# Redesigning a nanobody against an ATP-cone domain

Target, the ATP-cone domain of Escherichia coli anaerobic ribonucleoside-triphosphate reductase: PHVMKRDGCKVPFKSERIKEAILRAAKAAEVDDADYCATVAAVVSEQMQGRNQVDINEIQTAVENQLMSGPYKQLARAYIEYRHDRDIER

Starting nanobody: DVQLVESGGGLVQAGGSLRLSCAASGFTLSDSNQYWGRQAPGKGREWVSGISVSNGRKYYADSVKGRFTISRDNAKNTLYLQMNNLKPEDTALYYCARVEMGPSLRVYWGQGTQVTVSS

In silico complex, binder last:
């Protein structure tokens, strides 16, 4: 699938970018569990399979929902707060 | 060749139990992360439970915590999901998956085993 970014550009979907974003949030939340972060990225990537095009906001919401249902609520909070802080800084 | 074969699904009444198995070949379970997922009719895939290779830690979705138990038997190279106190909303195709760590994520998953919980 392809990802529609906020600026209208389309890029190929890459699960490693999702993993990297989650790992940054995990570092901020002091969650030392890279295996879990990779698993979340894999799950979100599977949810997007079969889609021709996916909005970046859909991907970020899927990550947030997956993290909120899992064992590290502090990681979920950090991931959500990172997104909001970045939008505020615009 | 990496292969994952699920078994143990079936029809069960609400409140019942089932034990799912995932026989792995082409890799050793202790070398990678695995998880169980499920897909209900007309719904997207939902992560259910996982086990980490690096620390052996077990994880559960809130919807199944306290009712489902993930485990593995390294001698049989088999992953298990013990499902207790089953509810109609647990009805789904259950599949196991292997996540290969590396520069790019690779995911291998099986064909799945159907679980149907009647009220």

The site was largely helical. It combined acidic target residues (Asp33, Asp35, Glu46) with a nonpolar patch (Ala38, Ala41, Ala42, Val43). The nanobody's CDR2 met target Asp33 and Asp35, while CDR3 covered the alanines and reached target Ser15 and Lys19. CDR1 touched target Asp35, Val43 and Glu46, and framework side chains also converged on that glutamate.

All structures and outcomes here were predicted, and none rests on a binding measurement. Residues are numbered sequentially along each chain, not by an antibody scheme. Each mutant was built from and compared with the best design so far, called the reference.

## 1. S104D

The CDR3 mutation S104D was predicted to be harmless but no improvement, so the starting design remained the reference. Binder Ser104 had only grazed target Glu16, whereas aspartate made a backbone hydrogen bond to target Ser15. Elsewhere, binder Tyr95 lost its hydrogen bond to target Glu46, which may have offset the gain.

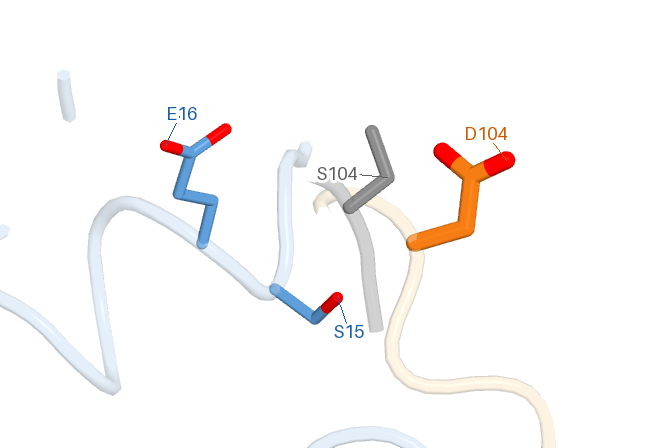
S104D near target Ser15 and Glu16, with the old side chain gray, the new one orange and target residues blue. These views use one predicted model apiece and draw its polar contacts as dashes; the discussion ignores those that don't recur across predictions.

## 2. Y35R and A97K

Combining Y35R in CDR1 with A97K in CDR3 gave a mutant that scored far below the reference. Binder Tyr35 had packed against target Val43 and hydrogen-bonded to target Glu46, while binder Ala97 had made no lasting contact. The mutant could not be placed reliably on the target, and this comparison could not separate the two mutations.

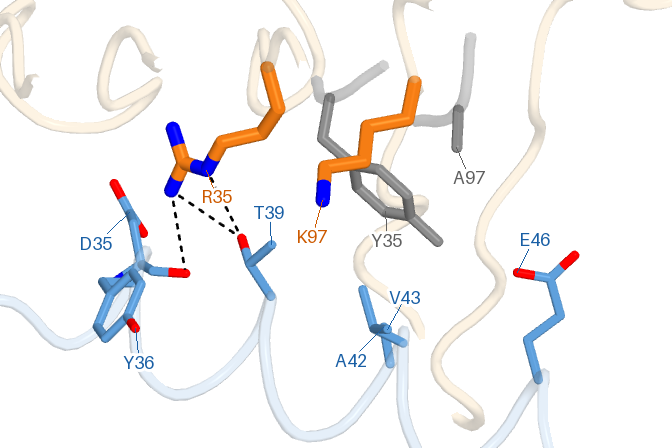
Y35R and A97K, with target Thr39, Ala42, Val43 and Glu46.

## 3. S52H

With S52H in CDR2, the nanobody was predicted to bind worse. Binder Ser52 had hydrogen-bonded to target Asp35, but no dependable binding geometry emerged for histidine. Its ring may have been too bulky for the space beside that aspartate.

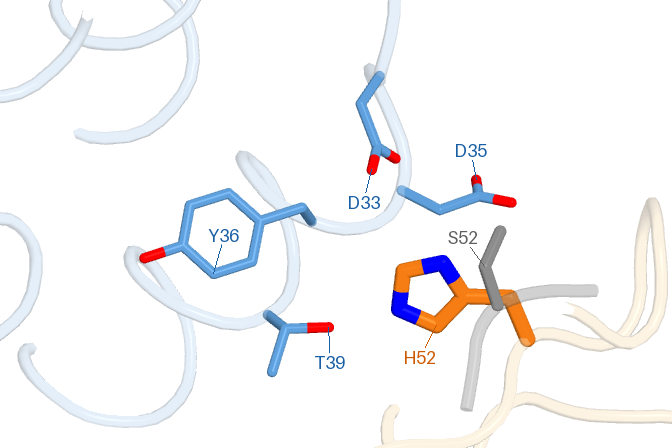
S52H beside target Asp33, Asp35 and Tyr36.

## 4. V107Y

The CDR3 mutant V107Y scored level with the reference and was not kept. Tyrosine preserved the valine's contact with target Ala42, reached target Ser45 and hydrogen-bonded to target Gln49. Binder Val99 and Leu105 also gained packing, although Leu105 left target Lys19. Added contacts thus did not guarantee a better prediction.

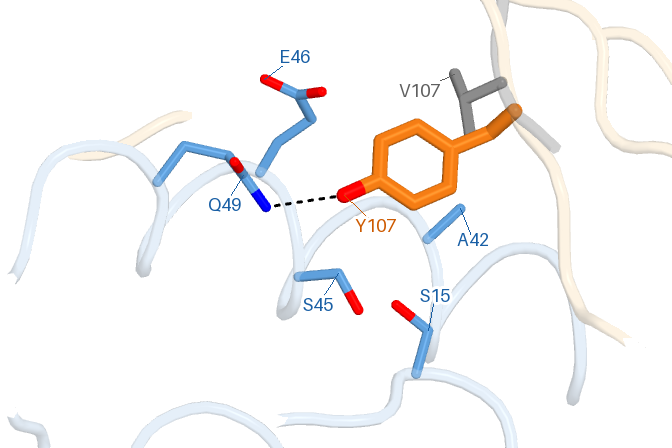
V107Y with target Ala42, Ser45 and Gln49.

## 5. Y35R

On its own, Y35R underperformed badly in silico, so it was sufficient for a large loss without A97K. The complex again had no trustworthy arrangement. Arginine might seem a natural partner for target Glu46, but it probably could not replace an aromatic ring that lay against target Val43 while presenting a hydroxyl to the glutamate.

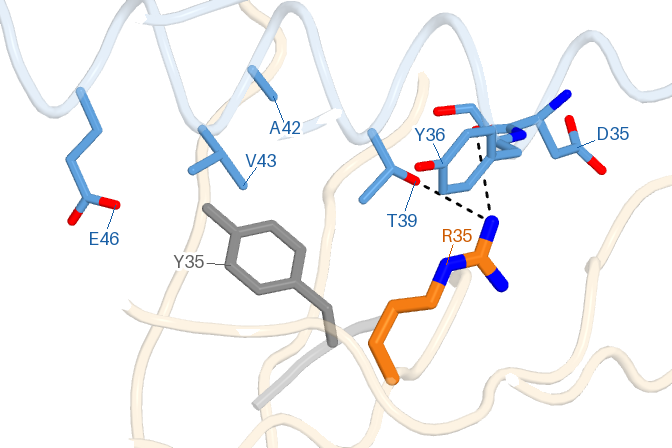
Y35R with target Thr39, Val43 and Glu46.

## 6. L105I

L105I in CDR3 was predicted to be neutral, leaving the reference unchanged. Like leucine, isoleucine rested against target Ser15 and Lys19, but it exchanged target Ala41 for Ala42. This surface apparently accepted either branching pattern in a hydrophobic side chain of the same size.

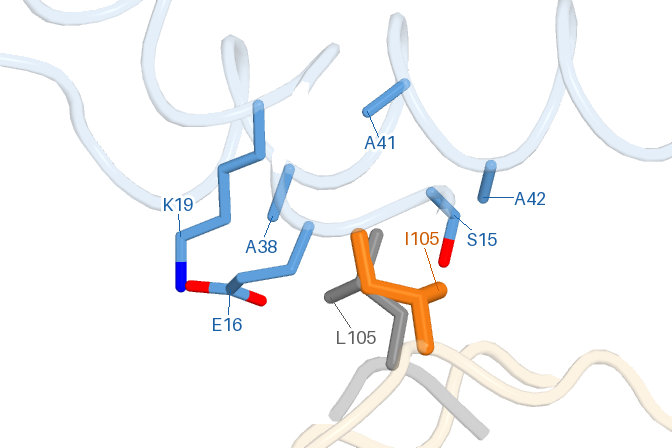
L105I among target Ser15, Lys19, Ala41 and Ala42.

## 7. S52G

The S52G mutant was predicted to bind better and became the reference. Glycine gave up the serine's hydrogen bond to target Asp35 and scarcely touched that residue. However, neighboring binder Val53 gained a backbone hydrogen bond to the same aspartate, and binder Tyr59 settled against target Asp33. Removing the side chain plausibly let the CDR2 backbone approach the carboxylate, consistent with the poorer result for bulky histidine.

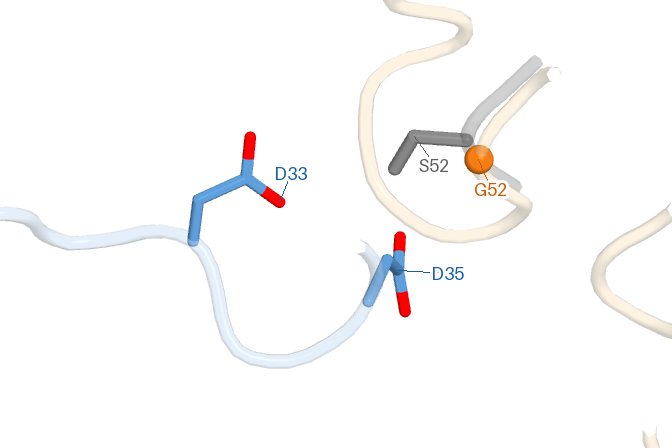
S52G beside target Asp33 and Asp35.

## 8. R57Y and S104F

Together, R57Y in CDR2 and S104F in CDR3 scored far below the new reference. Binder Arg57 had formed a salt bridge with target Asp33 and a hydrogen bond to target Tyr72, whereas binder Ser104 only brushed target Glu16. The mutant's placement was too uncertain to assign contacts. Losing the charge pair was a plausible cause, but neither mutation was isolated.

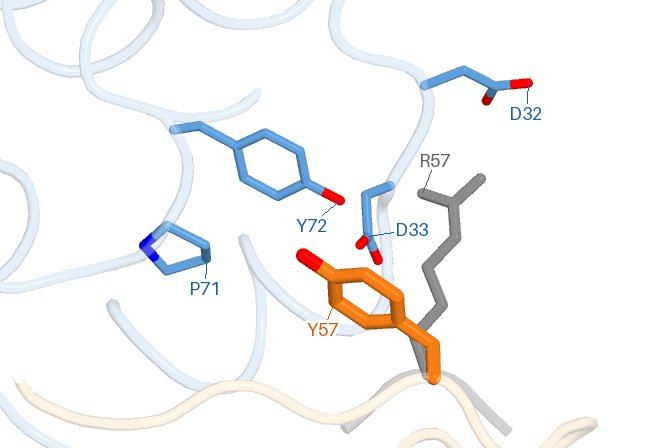
R57Y, with the mutant laid onto the earlier design's pose, near target Asp32, Asp33 and Tyr72.

## 9. S104D

Made again, now alongside Gly52, S104D outperformed the reference in silico and was carried forward. As before, a glancing contact with target Glu16 gave way to a backbone hydrogen bond to target Ser15. This time nothing was lost elsewhere, and binder Trp47 gained packing against target Tyr36. The value of the mutation appeared to depend on the rest of the design.

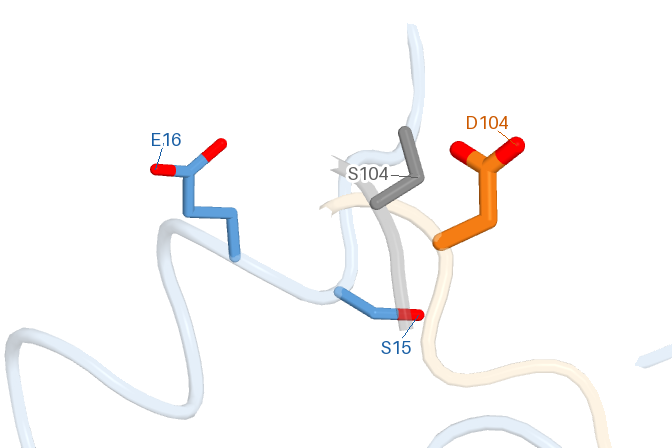
S104D near target Ser15 and Glu16.

## 10. L105V

Shortening a CDR3 side chain by L105V was predicted to be harmful. Valine still contacted target Lys19 and Ala42, but lost target Ala41 and traded packing against target Ser15 for a backbone hydrogen bond. Binder Asp104 lost its own bond to that serine, and binder Trp47 left target Tyr36. Around target Glu46, binder Arg45 and Tyr95 gained contacts while Val107 lost its packing. The shorter side chain may have covered the surface less well in this setting.

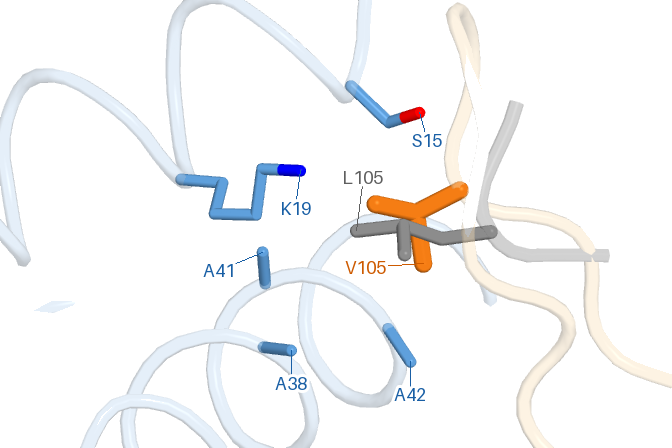
L105V among target Ser15, Lys19, Ala41 and Ala42.

## 11. R57S

The R57S mutant was predicted to bind far worse. In the reference, binder Arg57 hydrogen-bonded to the backbone of target Asp32 and formed a salt bridge with target Asp33. Serine made no persistent contact, and a new backbone hydrogen bond from binder Leu105 to target Ser15 did not compensate. This acidic target loop seemed to favor arginine's reach and positive charge, a combination that neither serine nor tyrosine offers.

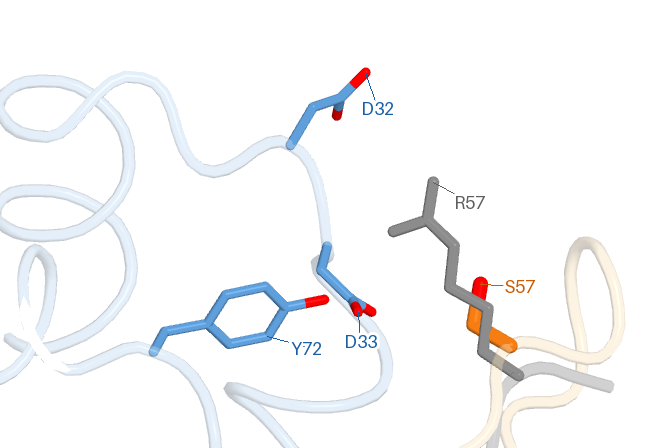
R57S near target Asp32, Asp33 and Tyr72.

## 12. G52N

G52N scored far below the reference. Unlike glycine, asparagine packed against target Asp35 and hydrogen-bonded to target Asp33, but the backbone bond from binder Val53 to target Asp35 disappeared. That bond had arrived with glycine, supporting the inference that a close backbone approach mattered more here than side-chain contacts.

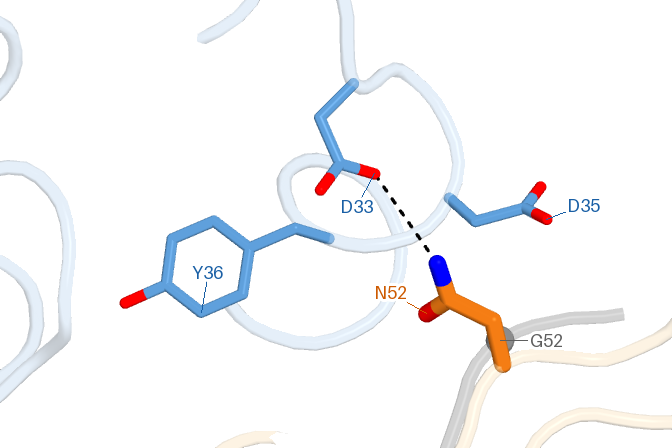
G52N beside target Asp33, Asp35 and Tyr36.

## 13. N33S and G52A

The pairing of N33S in CDR1 with G52A in CDR2 was predicted to be very harmful. Binder Asn33 had lain against target Asp35, hydrogen-bonding to its backbone and to target Thr39, while binder Gly52 just skimmed the aspartate. No reliable complex emerged for the mutant. Serine may have been too short, or alanine's methyl group may have crowded the target, but their effects could not be separated.

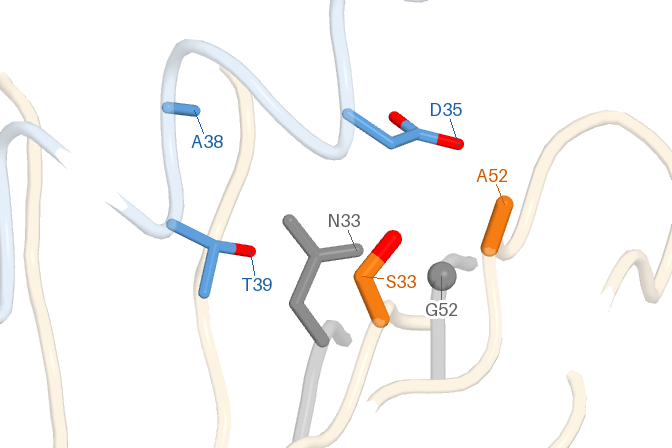
N33S and G52A with target Asp35, Ala38 and Thr39.

## 14. Y59R

In CDR2, Y59R underperformed the reference in silico. Binder Tyr59 had hydrogen-bonded to target Asp33 and packed against target Asp33, Tyr36 and Pro71. Arginine formed a salt bridge with the aspartate and still touched both rings, while binder Tyr35 gained contact with target Thr39. These contacts did not readily explain the loss, although a rigid aromatic ring may fit there better than a flexible chain.

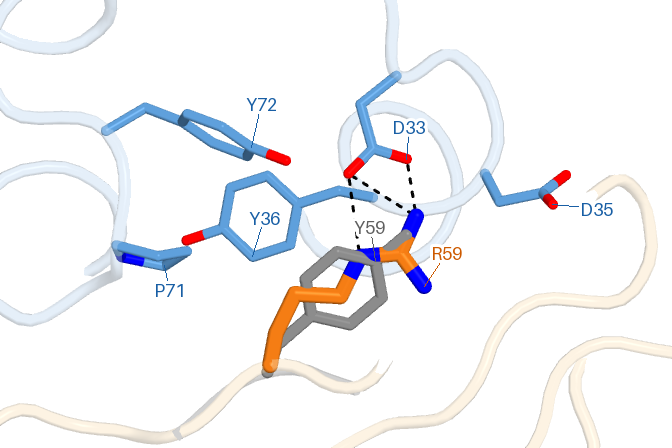
Y59R with target Asp33, Tyr36 and Pro71.

## 15. N33E

The nanobody carrying N33E was predicted to bind much worse. Glutamate kept the asparagine's hydrogen bond to target Thr39 and its packing against target Asp35, but lost the bond to that aspartate's backbone and brought a negative charge close to it. Repulsion between the carboxylates was the likely cause, though CDR3 contacts with target Ser15 and Lys19 also changed.

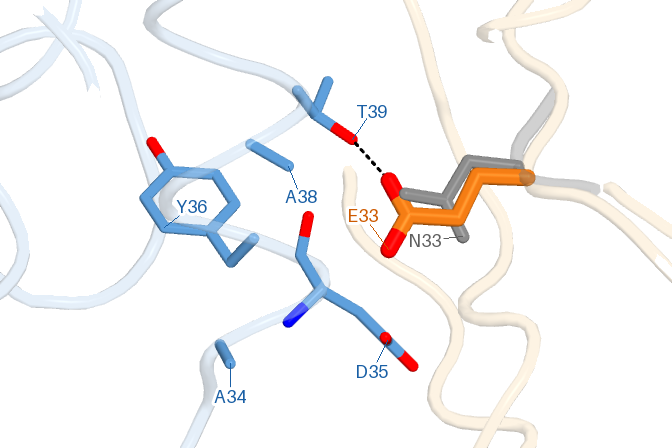
N33E near target Asp35, Ala38 and Thr39.

## 16. Y35R and L105R

The double mutant Y35R with L105R scored far below the reference. Binder Tyr35 had covered target Val43, and binder Leu105 had spanned target Ser15, Lys19, Ala41 and Ala42. With both replaced by charged side chains, the binding mode was unresolved. Because Y35R alone had already been very harmful in silico, little could be concluded about L105R.

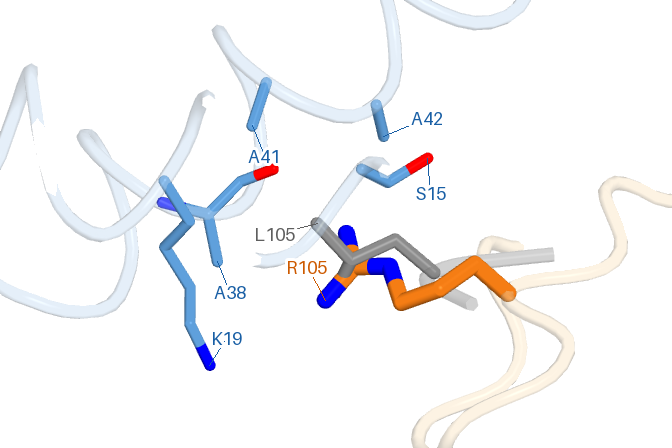
L105R, with the mutant laid onto the earlier design's pose, among target Ser15, Lys19, Ala41 and Ala42.

## 17. L105V and V107P

Combining L105V with V107P in CDR3 was predicted to be helpful, and this mutant became the reference. Binder Val105 kept the leucine's packing against target Lys19, Ala41 and Ala42 and made a backbone hydrogen bond to target Ser15. Binder Pro107, like the valine before it, lay against target Ala42 and Glu46. The framework gained contacts with target Glu46 and Gln66, while binder Met101 left target Ala38 and binder Asp104 lost its backbone bond to target Ser15.

L105V alone had scored below the same reference, so proline made the difference in this pairing, though it was never tested alone. Its ring restricts the backbone and may have held CDR3 in a shape that suited the shorter valine.

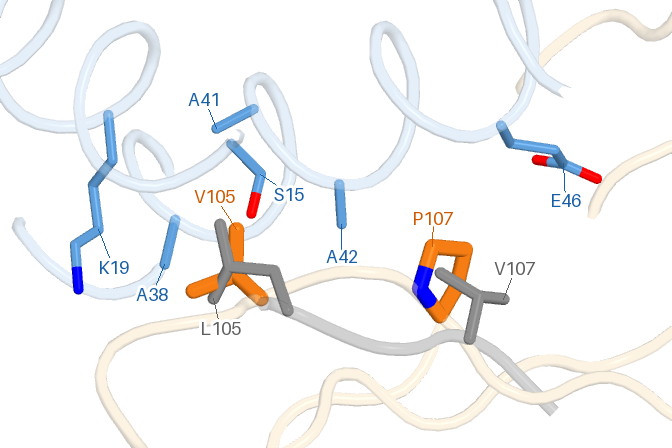
L105V and V107P with target Ser15, Lys19, Ala41, Ala42 and Glu46.

## The final design

The best design carried S52G, S104D, L105V and V107P. It scored far above the starting nanobody, and its interface was predicted with moderate confidence.

Final nanobody: DVQLVESGGGLVQAGGSLRLSCAASGFTLSDSNQYWGRQAPGKGREWVSGIGVSNGRKYYADSVKGRFTISRDNAKNTLYLQMNNLKPEDTALYYCARVEMGPDVRPYWGQGTQVTVSS

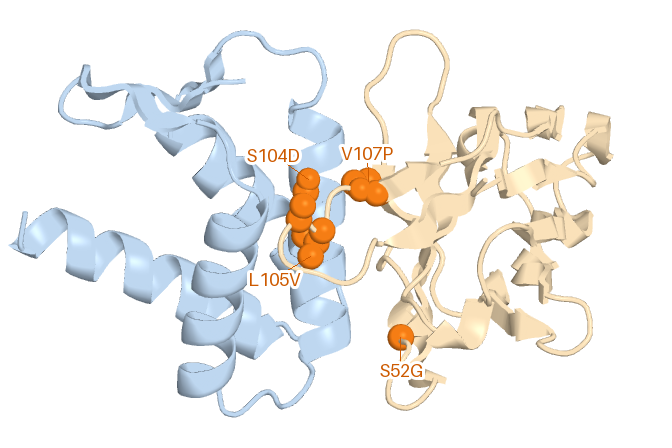
The whole final complex, with the target pale blue, the binder pale orange and side chains that differ from the start as orange spheres.

## What the predictions favored

At the target's acidic Asp32, Asp33 and Asp35, the predictions favored a binder with neutral, hydrogen-bonding Asn33, long and positive Arg57, and aromatic Tyr59. Glycine was preferred at binder position 52, apparently allowing the backbone of Val53 to join Ser54 in bonding to target Asp35.

Around target Val43 and Glu46, they favored keeping binder Tyr35 for its ring and hydroxyl. Framework Arg45, Trp47, Tyr95 and Trp109 also carried this part of the interface, and binder Asp62 paired with target Lys73, although these were never mutated.

Over target Ala41 and Ala42, the preferred CDR3 was nonpolar, with Val99 retained and Val105 best when accompanied by Pro107. Binder Asp104, hydrogen-bonded to target Ser15, helped once Gly52 was present.

The predictions argued against a negative charge at binder position 33, bulk at 52, removal of Arg57, and shortening Leu105 alone. They also disfavored arginine in place of binder Tyr35 or Tyr59: even beside an acidic target residue, a well-packed tyrosine was preferred to a complementary charge.